Researcher: What surface does this 81-residue minibinder cover on its target, an invasion associated locus B family protein from Hyphomicrobiales?

Target sequence: MRNFMTLIAATSVAMSSATAAYAQNQNPLPKASDVLVRYGDDIEGWTVYANQTRGDCLIVRQDGPSSVQMGVTTNQEVGYLGVFTKVDIGLQNGNQSQIFVSIDGHLYEGVATSLSGELKGGYSGGYILTDDPKFKRDVAKKYTMIVFPETKGAFVVDLKGTYKAMAMGRKCLKQ

Starting binder: MDEEEMNEEEKEVLKLYRATNMELAEVLIFLFSKVGEASEKGDKKRYKLWSRYLKRFLRIYQRTMEFFDEILEELEEERLA

Computed backbone of the complex, before any changes:
């Protein structure tokens, strides 16, 4: 970890301690071989997918070189945030890296499992597992997410529509 | 968050809320960048400077968004009363 990351961590609200509990090999992201089918119409730039291979659902937003995914997953207390960019941000595949996410100025840090060497299309990225209820509420209710603010690949995600998209994701899970 | 239910006053506030939020996000990215530059150069004086303002700005950003949240919540309550 660079000094930059360590000092900033002192000012942030840590994502839940569950980051330590689930760091090992629990990749929630769809596999390339999974069959994804759109579920409903796009909602303000968000697409809901049913993963017919695994029987779960996710929401996705892609803006140019940037993409985020979120699962409205089992037990509603554990979710994931997948974050991807075509900008080289120095992630090495298989490593766990501390990353930051800002939502309307509330800084969240988590441990991301990097998949950069495994992603197609020139994407770097990874995923964070979290059960932090404050993070879940902020994603649904707030307006602006910044991903990787600590890197040259920082990108902004418009959270408009996430509440409705997440609701559609829950309907998808019940089908 | 449902714009379909909002009156014109609520819509005006929400428009400012979103515009302000985006500008604050740009300032936050800038501050992170300045801290990163100082770190890469080993410039301890600049690192301490920009880190201090990054920390202070996070609170300013949060308080600004709370201000807009409070206005929108009050306006919604008045509309639904």
């Amino acid at each position: 970890m660079r000094n930059f990351m360590t000092l900033i961590a002192a000012t942030s609200v840590a994502m839940s301690s569950a980051t330590a509990a689930y760091a090992q090999n629990q990749n929630p992201l769809p596999k390339a071989s999974d069959v994804l089918v759109r579920y409903g119409d796009d909602i303000e730039g968000w697409t809901v997918y049913a993963n017919q291979t695994r029987g779960d659902c996710l929401i996705v937003r892609q803006d140019g070189p940037s993409s985020v995914q979120m699962g409205v997953t089992t037990n509603q207390e554990v979710g994931y945030l997948g974050v991807f960019t075509k900008v080289d941000i120095g992630l090495q595949n298989g490593n766990q890296s501390q990353i930051f996410v800002s939502i309307d100025g509330h800084l969240y840090e988590g441990v991301a499992t990097s998949l950069s060497g495994e992603l197609k299309g020139g994407y770097s990225g990874g995923y964070i597992l979290t059960d932090d209820p404050k993070f879940k509420r902020d994603v649904a209710k707030k307006y602006t997410m910044i991903v990787f603010p600590e890197t040259k690949g920082a990108f902004v995600v418009d959270l408009k529509g996430t509440y409705k998209a997440m609701a559609m994701g829950r309907k998808c899970l019940k089908q | 968050m449902d714009e379909e239910e909002m009156n014109e006053e609520e819509k005006e506030v929400l428009k400012l809320y979103r515009a302000t939020n985006m500008e604050l996000a740009e300032v936050l990215i800038f501050l992170f960048s300045k801290v990163g530059e100082a770190s890469e150069k080993g410039d301890k004086k600049r690192y301490k400077l920009w880190s201090r303002y990054l920390k202070r700005f996070l609170r300013i950003y949060q308080r600004t968004m709370e201000f807009f949240d409070e206005i929108l919540e009050e306006l919604e309550e008045e509309r639904l009363a």

Modeller: Its two helices lie across target strands bearing Leu107, Thr144, Ile146 and Val156, and loops bearing Asp104, Gly105, Tyr143 and Lys160. They also reach the target's N-terminal stretch. All structures and binding outcomes here are computed, not measured. Each mutant is compared with the parent sequence, the best design so far.

Researcher: Characterise the outcome of Y61Q, in helix 2.

Modeller: Predicted binding is greatly impaired. Binder Tyr61 rests against target Asp104 and Gly105, and with glutamine the binder cannot be placed reliably. The broad ring may cover this loop in a way that a flexible amide cannot.

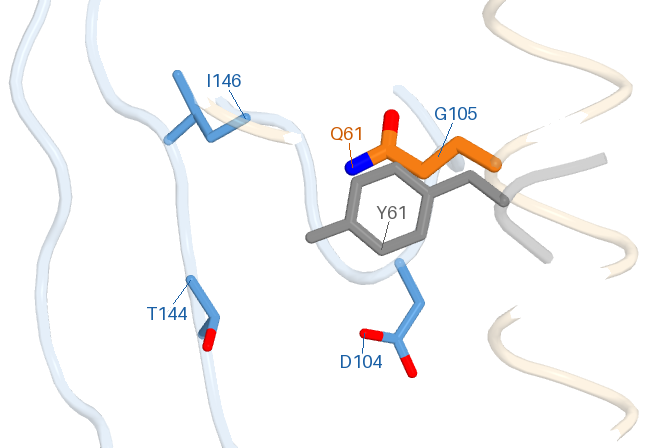
Y61Q beside target Asp104 and Gly105, with the old side chain gray, the new one orange and target residues blue. Throughout, dashed lines are the polar contacts of just the one model drawn; the discussion ignores those that don't recur across predictions.

Researcher: Is the N21D mutant, changed in helix 1, predicted to be the better binder?

Modeller: Yes, predicted better, and it becomes the parent sequence. Binder Asn21 hydrogen bonds to target Asp104 and Thr144. Aspartate keeps the Thr144 bond and nestles against that residue, but loses the Asp104 bond and puts like charges together. Elsewhere, binder Asp69 also nears target Asp104, and binder Phe32 leaves target Ile8. A closer fit at the threonine may outweigh the repulsion.

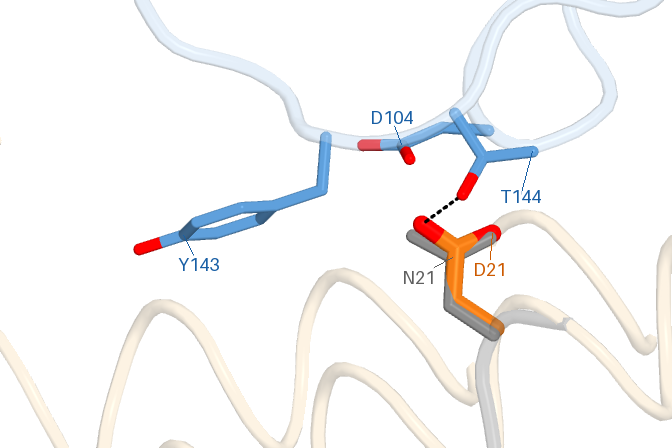
N21D with target Asp104, Tyr143 and Thr144.

Researcher: True or false: F32P, in helix 1, is predicted to bind less tightly than the parent sequence.

Modeller: True, far less tightly in the prediction. Binder Phe32 touches target Phe4, Met5, Leu107, Pro149 and Glu150, whereas the mutant has no dependable docked arrangement. Proline removes the ring and tends to break helices, and either could be responsible.

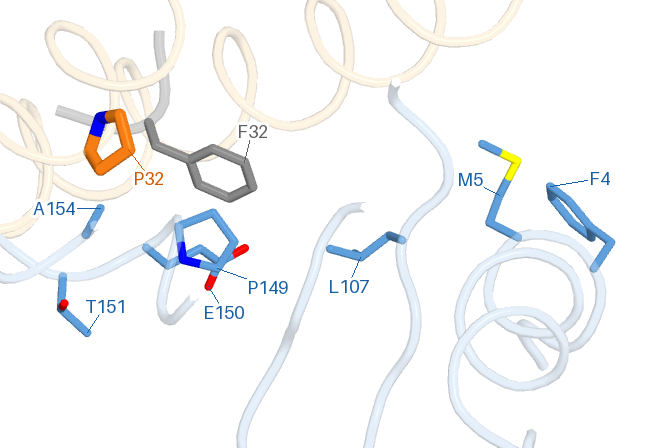
F32P with target Phe4, Met5, Leu107, Pro149 and Glu150.

Researcher: What is the outcome of R18G, in helix 1?

Modeller: Much weaker predicted binding. Binder Arg18 lies against target Tyr143 and Lys160 and, despite that lysine's like charge, forms a salt bridge with target Asp158. Glycine holds no lasting contact, the binder shifts, and its Met1 leaves target Tyr143. The lost contacts probably matter, and glycine may also loosen the helix.

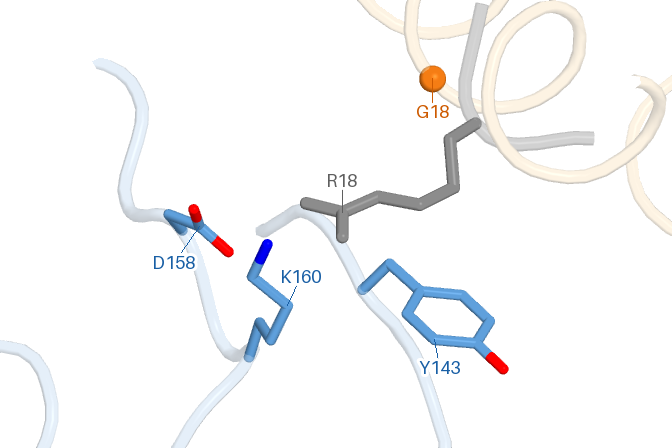
R18G with target Tyr143, Asp158 and Lys160.

Researcher: Is E3Q, in the binder's opening loop, expected to bind better?

Modeller: No, predicted comparable, so the swap is not kept. In this parent sequence, binder Glu3 only grazes target Lys160, and glutamine does likewise. The charge seems to add little.

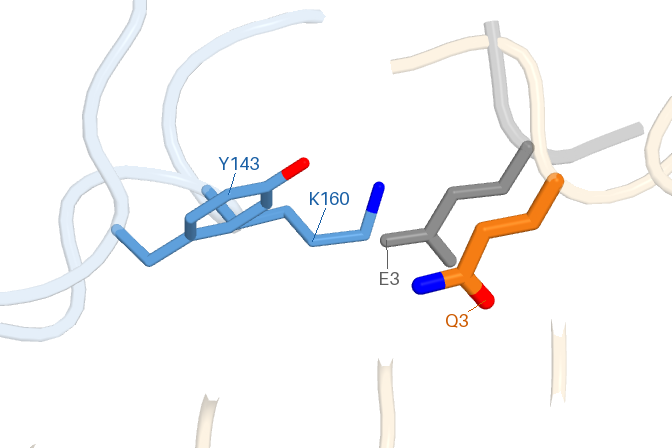
E3Q with target Tyr143 and Lys160.

Researcher: True or false: M65S, in helix 2, weakens predicted binding.

Modeller: False; modelled binding is roughly equal. Binder Met65 leans on target Asp104, and serine keeps that contact while adding a hydrogen bond. Binder Glu4 now touches target Lys164 but nears the like-charged target Glu44, and binder Met1 leaves target Tyr143. With no net gain, methionine stays.

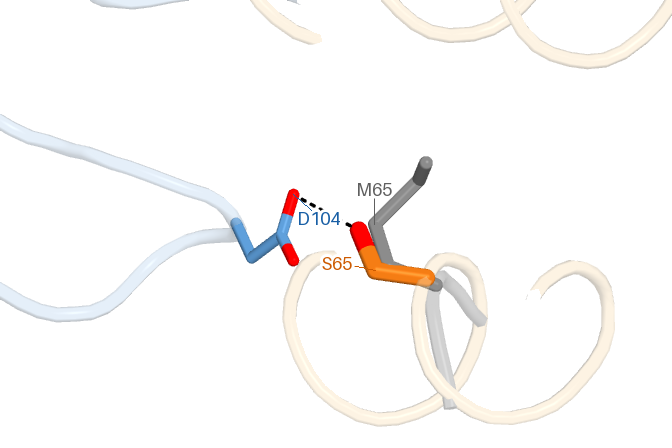
M65S with target Asp104.

Researcher: Characterise the outcome of Y61G, in helix 2.

Modeller: Predicted binding falls sharply. Glycine removes the ring that covers target Asp104 and Gly105, and no trustworthy complex emerges. Together with the glutamine result, this suggests that the tyrosine side chain itself matters.

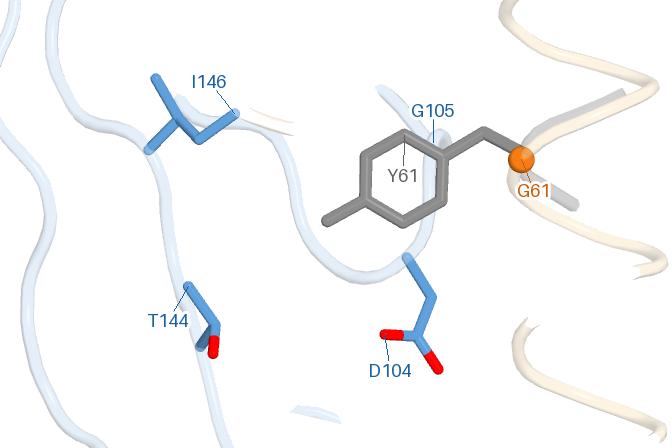
Y61G with target Asp104, Gly105, Thr144 and Ile146.

Researcher: Is Q62R, next along that helix, predicted to be better?

Modeller: No, predicted comparable, and binder Gln62 stays. Both residues hydrogen bond to the backbone of target Gly105 and touch it and His106, which may explain the tolerance. A backbone hydrogen bond to target Asp104 disappears, while binder Tyr17 gains a bond to that aspartate.

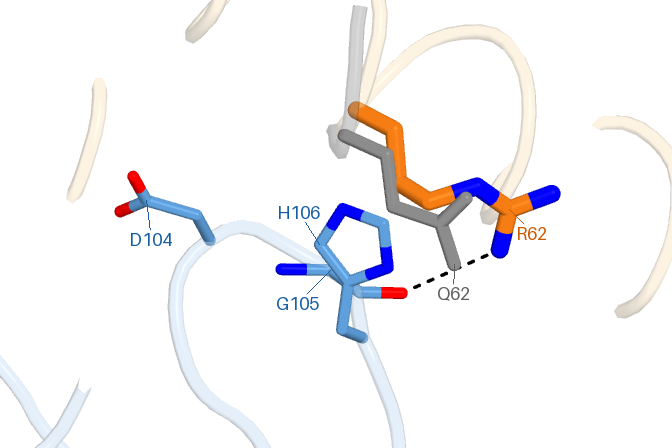
Q62R with target Asp104, Gly105 and His106.

Researcher: True or false: A25R, in helix 1, is expected to bind less tightly.

Modeller: True, and the predicted loss is large. Binder Ala25 sits against target Ile146, and with arginine the binder's placement becomes uncertain. A long, charged side chain probably cannot fit where a methyl group meets this hydrophobic strand residue.

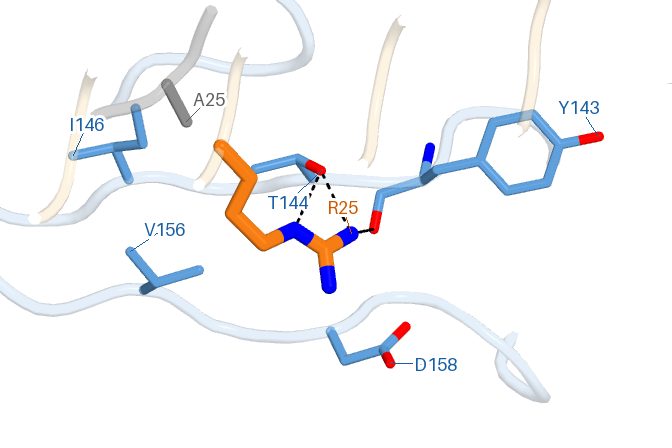
A25R with target Thr144, Ile146, Val156 and Asp158.

Researcher: How does S51D, in helix 2, fare?

Modeller: Predicted binding is essentially unchanged, so serine stays. Binder Ser51 has no persistent target contact in the parent sequence, and aspartate merely brushes target Thr11, apparently too lightly to matter.

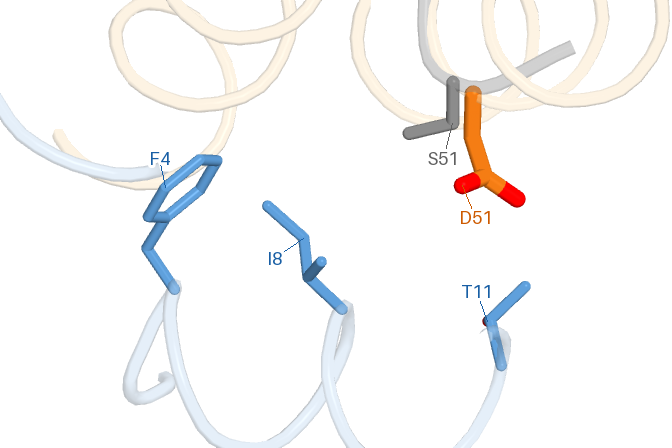
S51D with target Phe4, Ile8 and Thr11.

Researcher: Is M65F, in helix 2, predicted to make a better binder?

Modeller: No, predicted comparable, and it is not carried forward. Phenylalanine rests on target Asp104 as methionine does. Binder Tyr17 gains a hydrogen bond to that aspartate, and binder Arg18 loses its close charge encounter with target Lys160. Position 65 seems to accept both small polar and large aromatic side chains.

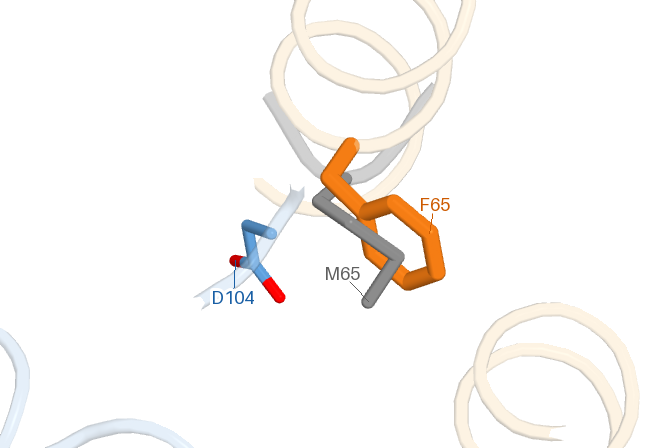
M65F with target Asp104.

Researcher: True or false: S51Q, in helix 2, lowers predicted affinity.

Modeller: False; computed binding is about equal, and the parent sequence stands. Neither serine nor glutamine engages the target consistently. Binder Met1 loses its contact with target Tyr143 at no evident cost.

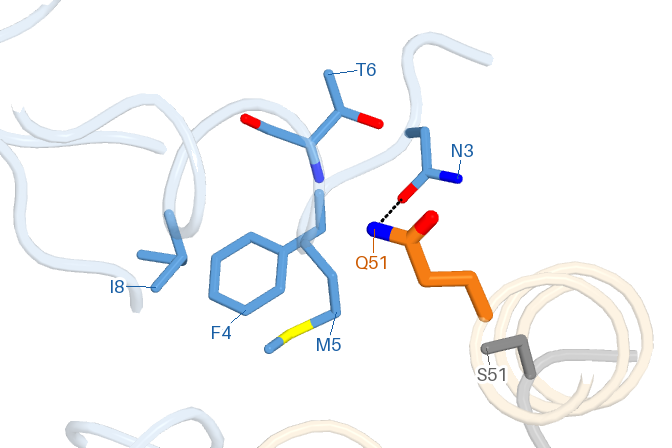
S51Q with target Asn3, Phe4, Met5, Thr6 and Ile8.

Researcher: Characterise the outcome of L54K, in helix 2.

Modeller: Predicted binding improves, and the swap joins N21D in the parent sequence. Binder Leu54 only skims target Ile8, and lysine has no stable target partner. Elsewhere, binder Tyr17 gains a hydrogen bond to target Lys142. Lysine may suit an exposed position better, but its own contacts do not explain the gain.

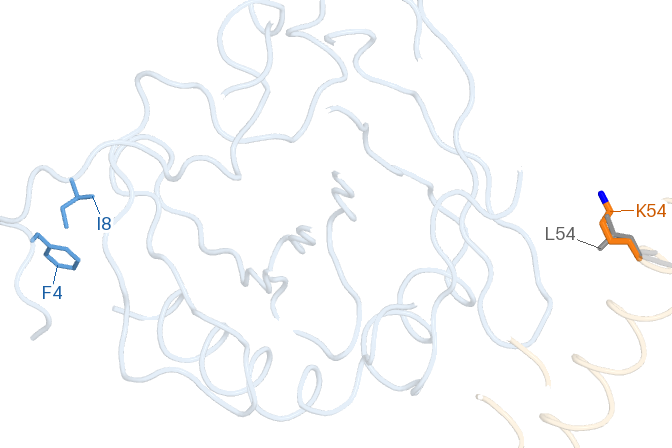
L54K with target Phe4 and Ile8.

Researcher: Is L28K, in helix 1, predicted to be the better binder?

Modeller: No, predicted far worse. Binder Leu28 makes hydrophobic contact with target Ile146, and the mutant finds no convincing position on the target. The likely cost is burying a charge against that nonpolar side chain.

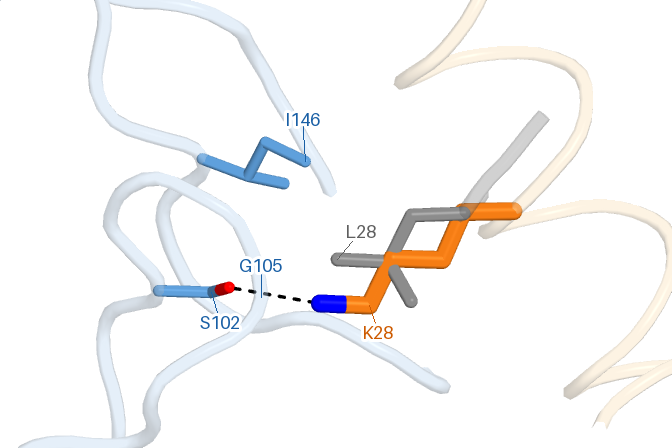
L28K with target Ser102, Gly105 and Ile146.

Researcher: True or false: L58M, in helix 2, is predicted to bind less tightly.

Modeller: False; it is predicted to bind more tightly and becomes the parent sequence. Binder Leu58 touches target Gly105 and Leu107, while methionine touches only Leu107. Its flexible, unbranched chain may fit that leucine better, though the contacts alone do not show why.

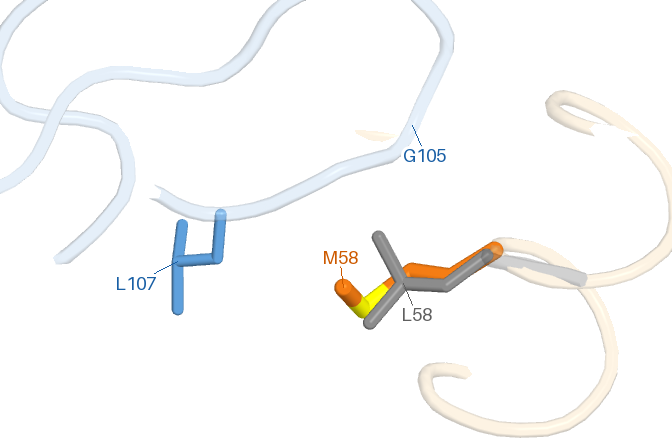
L58M with target Gly105 and Leu107.

Researcher: What is the outcome of E40R, in helix 1?

Modeller: Predicted binding is about the same, so binder Glu40 stays. Its salt bridge with target Lys152 gives way to an arginine that lies along that lysine and hydrogen bonds to the backbone of target Glu150. Binder Ile29 gains contact with target Val156, and binder Phe32 with target Ser102 and Ile146. Meanwhile binder Asp21, Met22 and Ala25 lose their packing against target Thr144, Val156 and Ile146, respectively. These changes may cancel out.

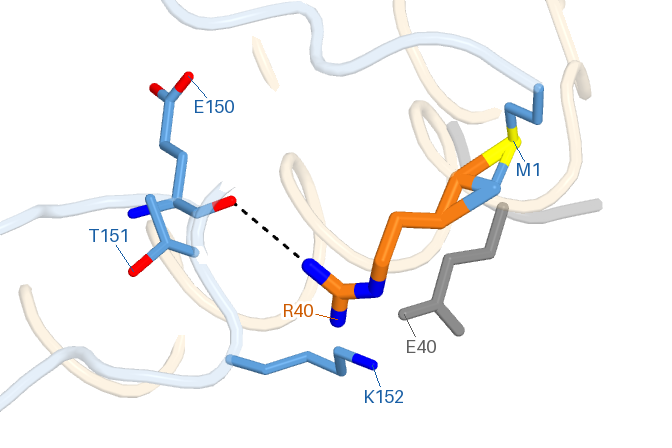
E40R with target Glu150, Thr151 and Lys152, the old binder overlaid on the new pose.

Researcher: Is L28M, in helix 1, expected to bind better?

Modeller: No, predicted comparable, and leucine stays. Methionine preserves the contact with target Ile146. Binder Ile29 and Phe32 gain the same contacts as in E40R, while binder Arg18 loses its salt bridge and binder Asp21 and Met22 lose packing. Set beside L28K, this suggests that hydrophobic character matters more here than exact shape.

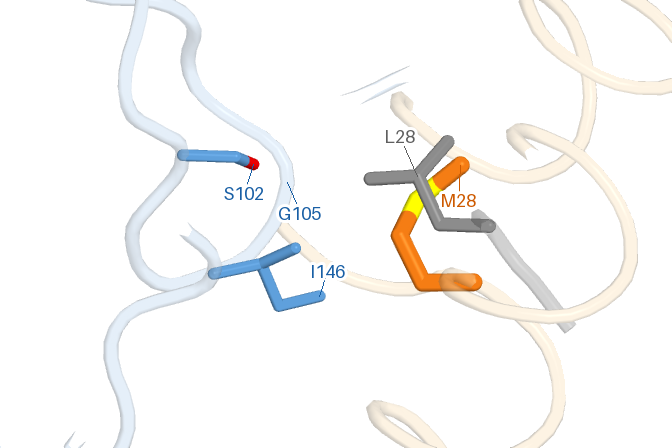
L28M with target Ser102, Gly105 and Ile146.

Researcher: Which design comes out best overall?

Modeller: The one carrying N21D, L54K and L58M. It is predicted to bind far better than the starting binder, with a confidently modelled interface.

Final binder: MDEEEMNEEEKEVLKLYRATDMELAEVLIFLFSKVGEASEKGDKKRYKLWSRYKKRFMRIYQRTMEFFDEILEELEEERLA

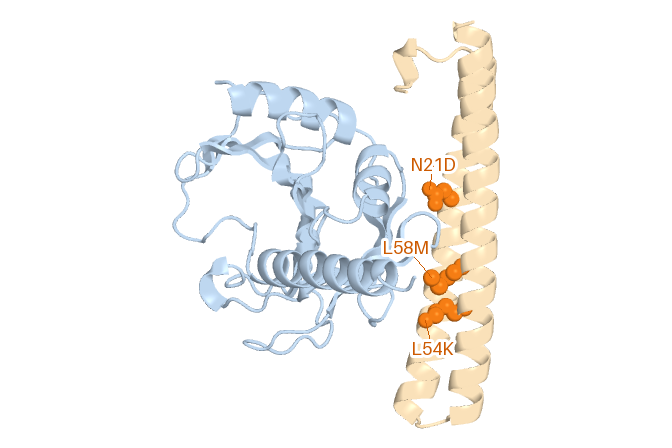
The final complex, with the target pale blue, the binder pale orange and the N21D, L54K and L58M side chains as orange spheres.

Researcher: What does this target want from a binder?

Modeller: The predictions favor a nonpolar centre over target Ile146 and Leu107. On the binder, that means small Ala25, leucine or methionine at 28, aromatic Phe32, and methionine over leucine at 58. Around it, they favor binder Tyr61 covering target Asp104 and Gly105, binder Arg18 reaching target Tyr143 and Asp158, and binder Asp21 bonding to target Thr144. Lysine is preferred to leucine at binder position 54, for unclear reasons, while positions 3, 40, 51, 62 and 65 tolerate the swaps tried.

The predictions argue against long, positively charged side chains at binder positions 25 and 28, proline at 32, glycine at 18, and giving up the ring at 61.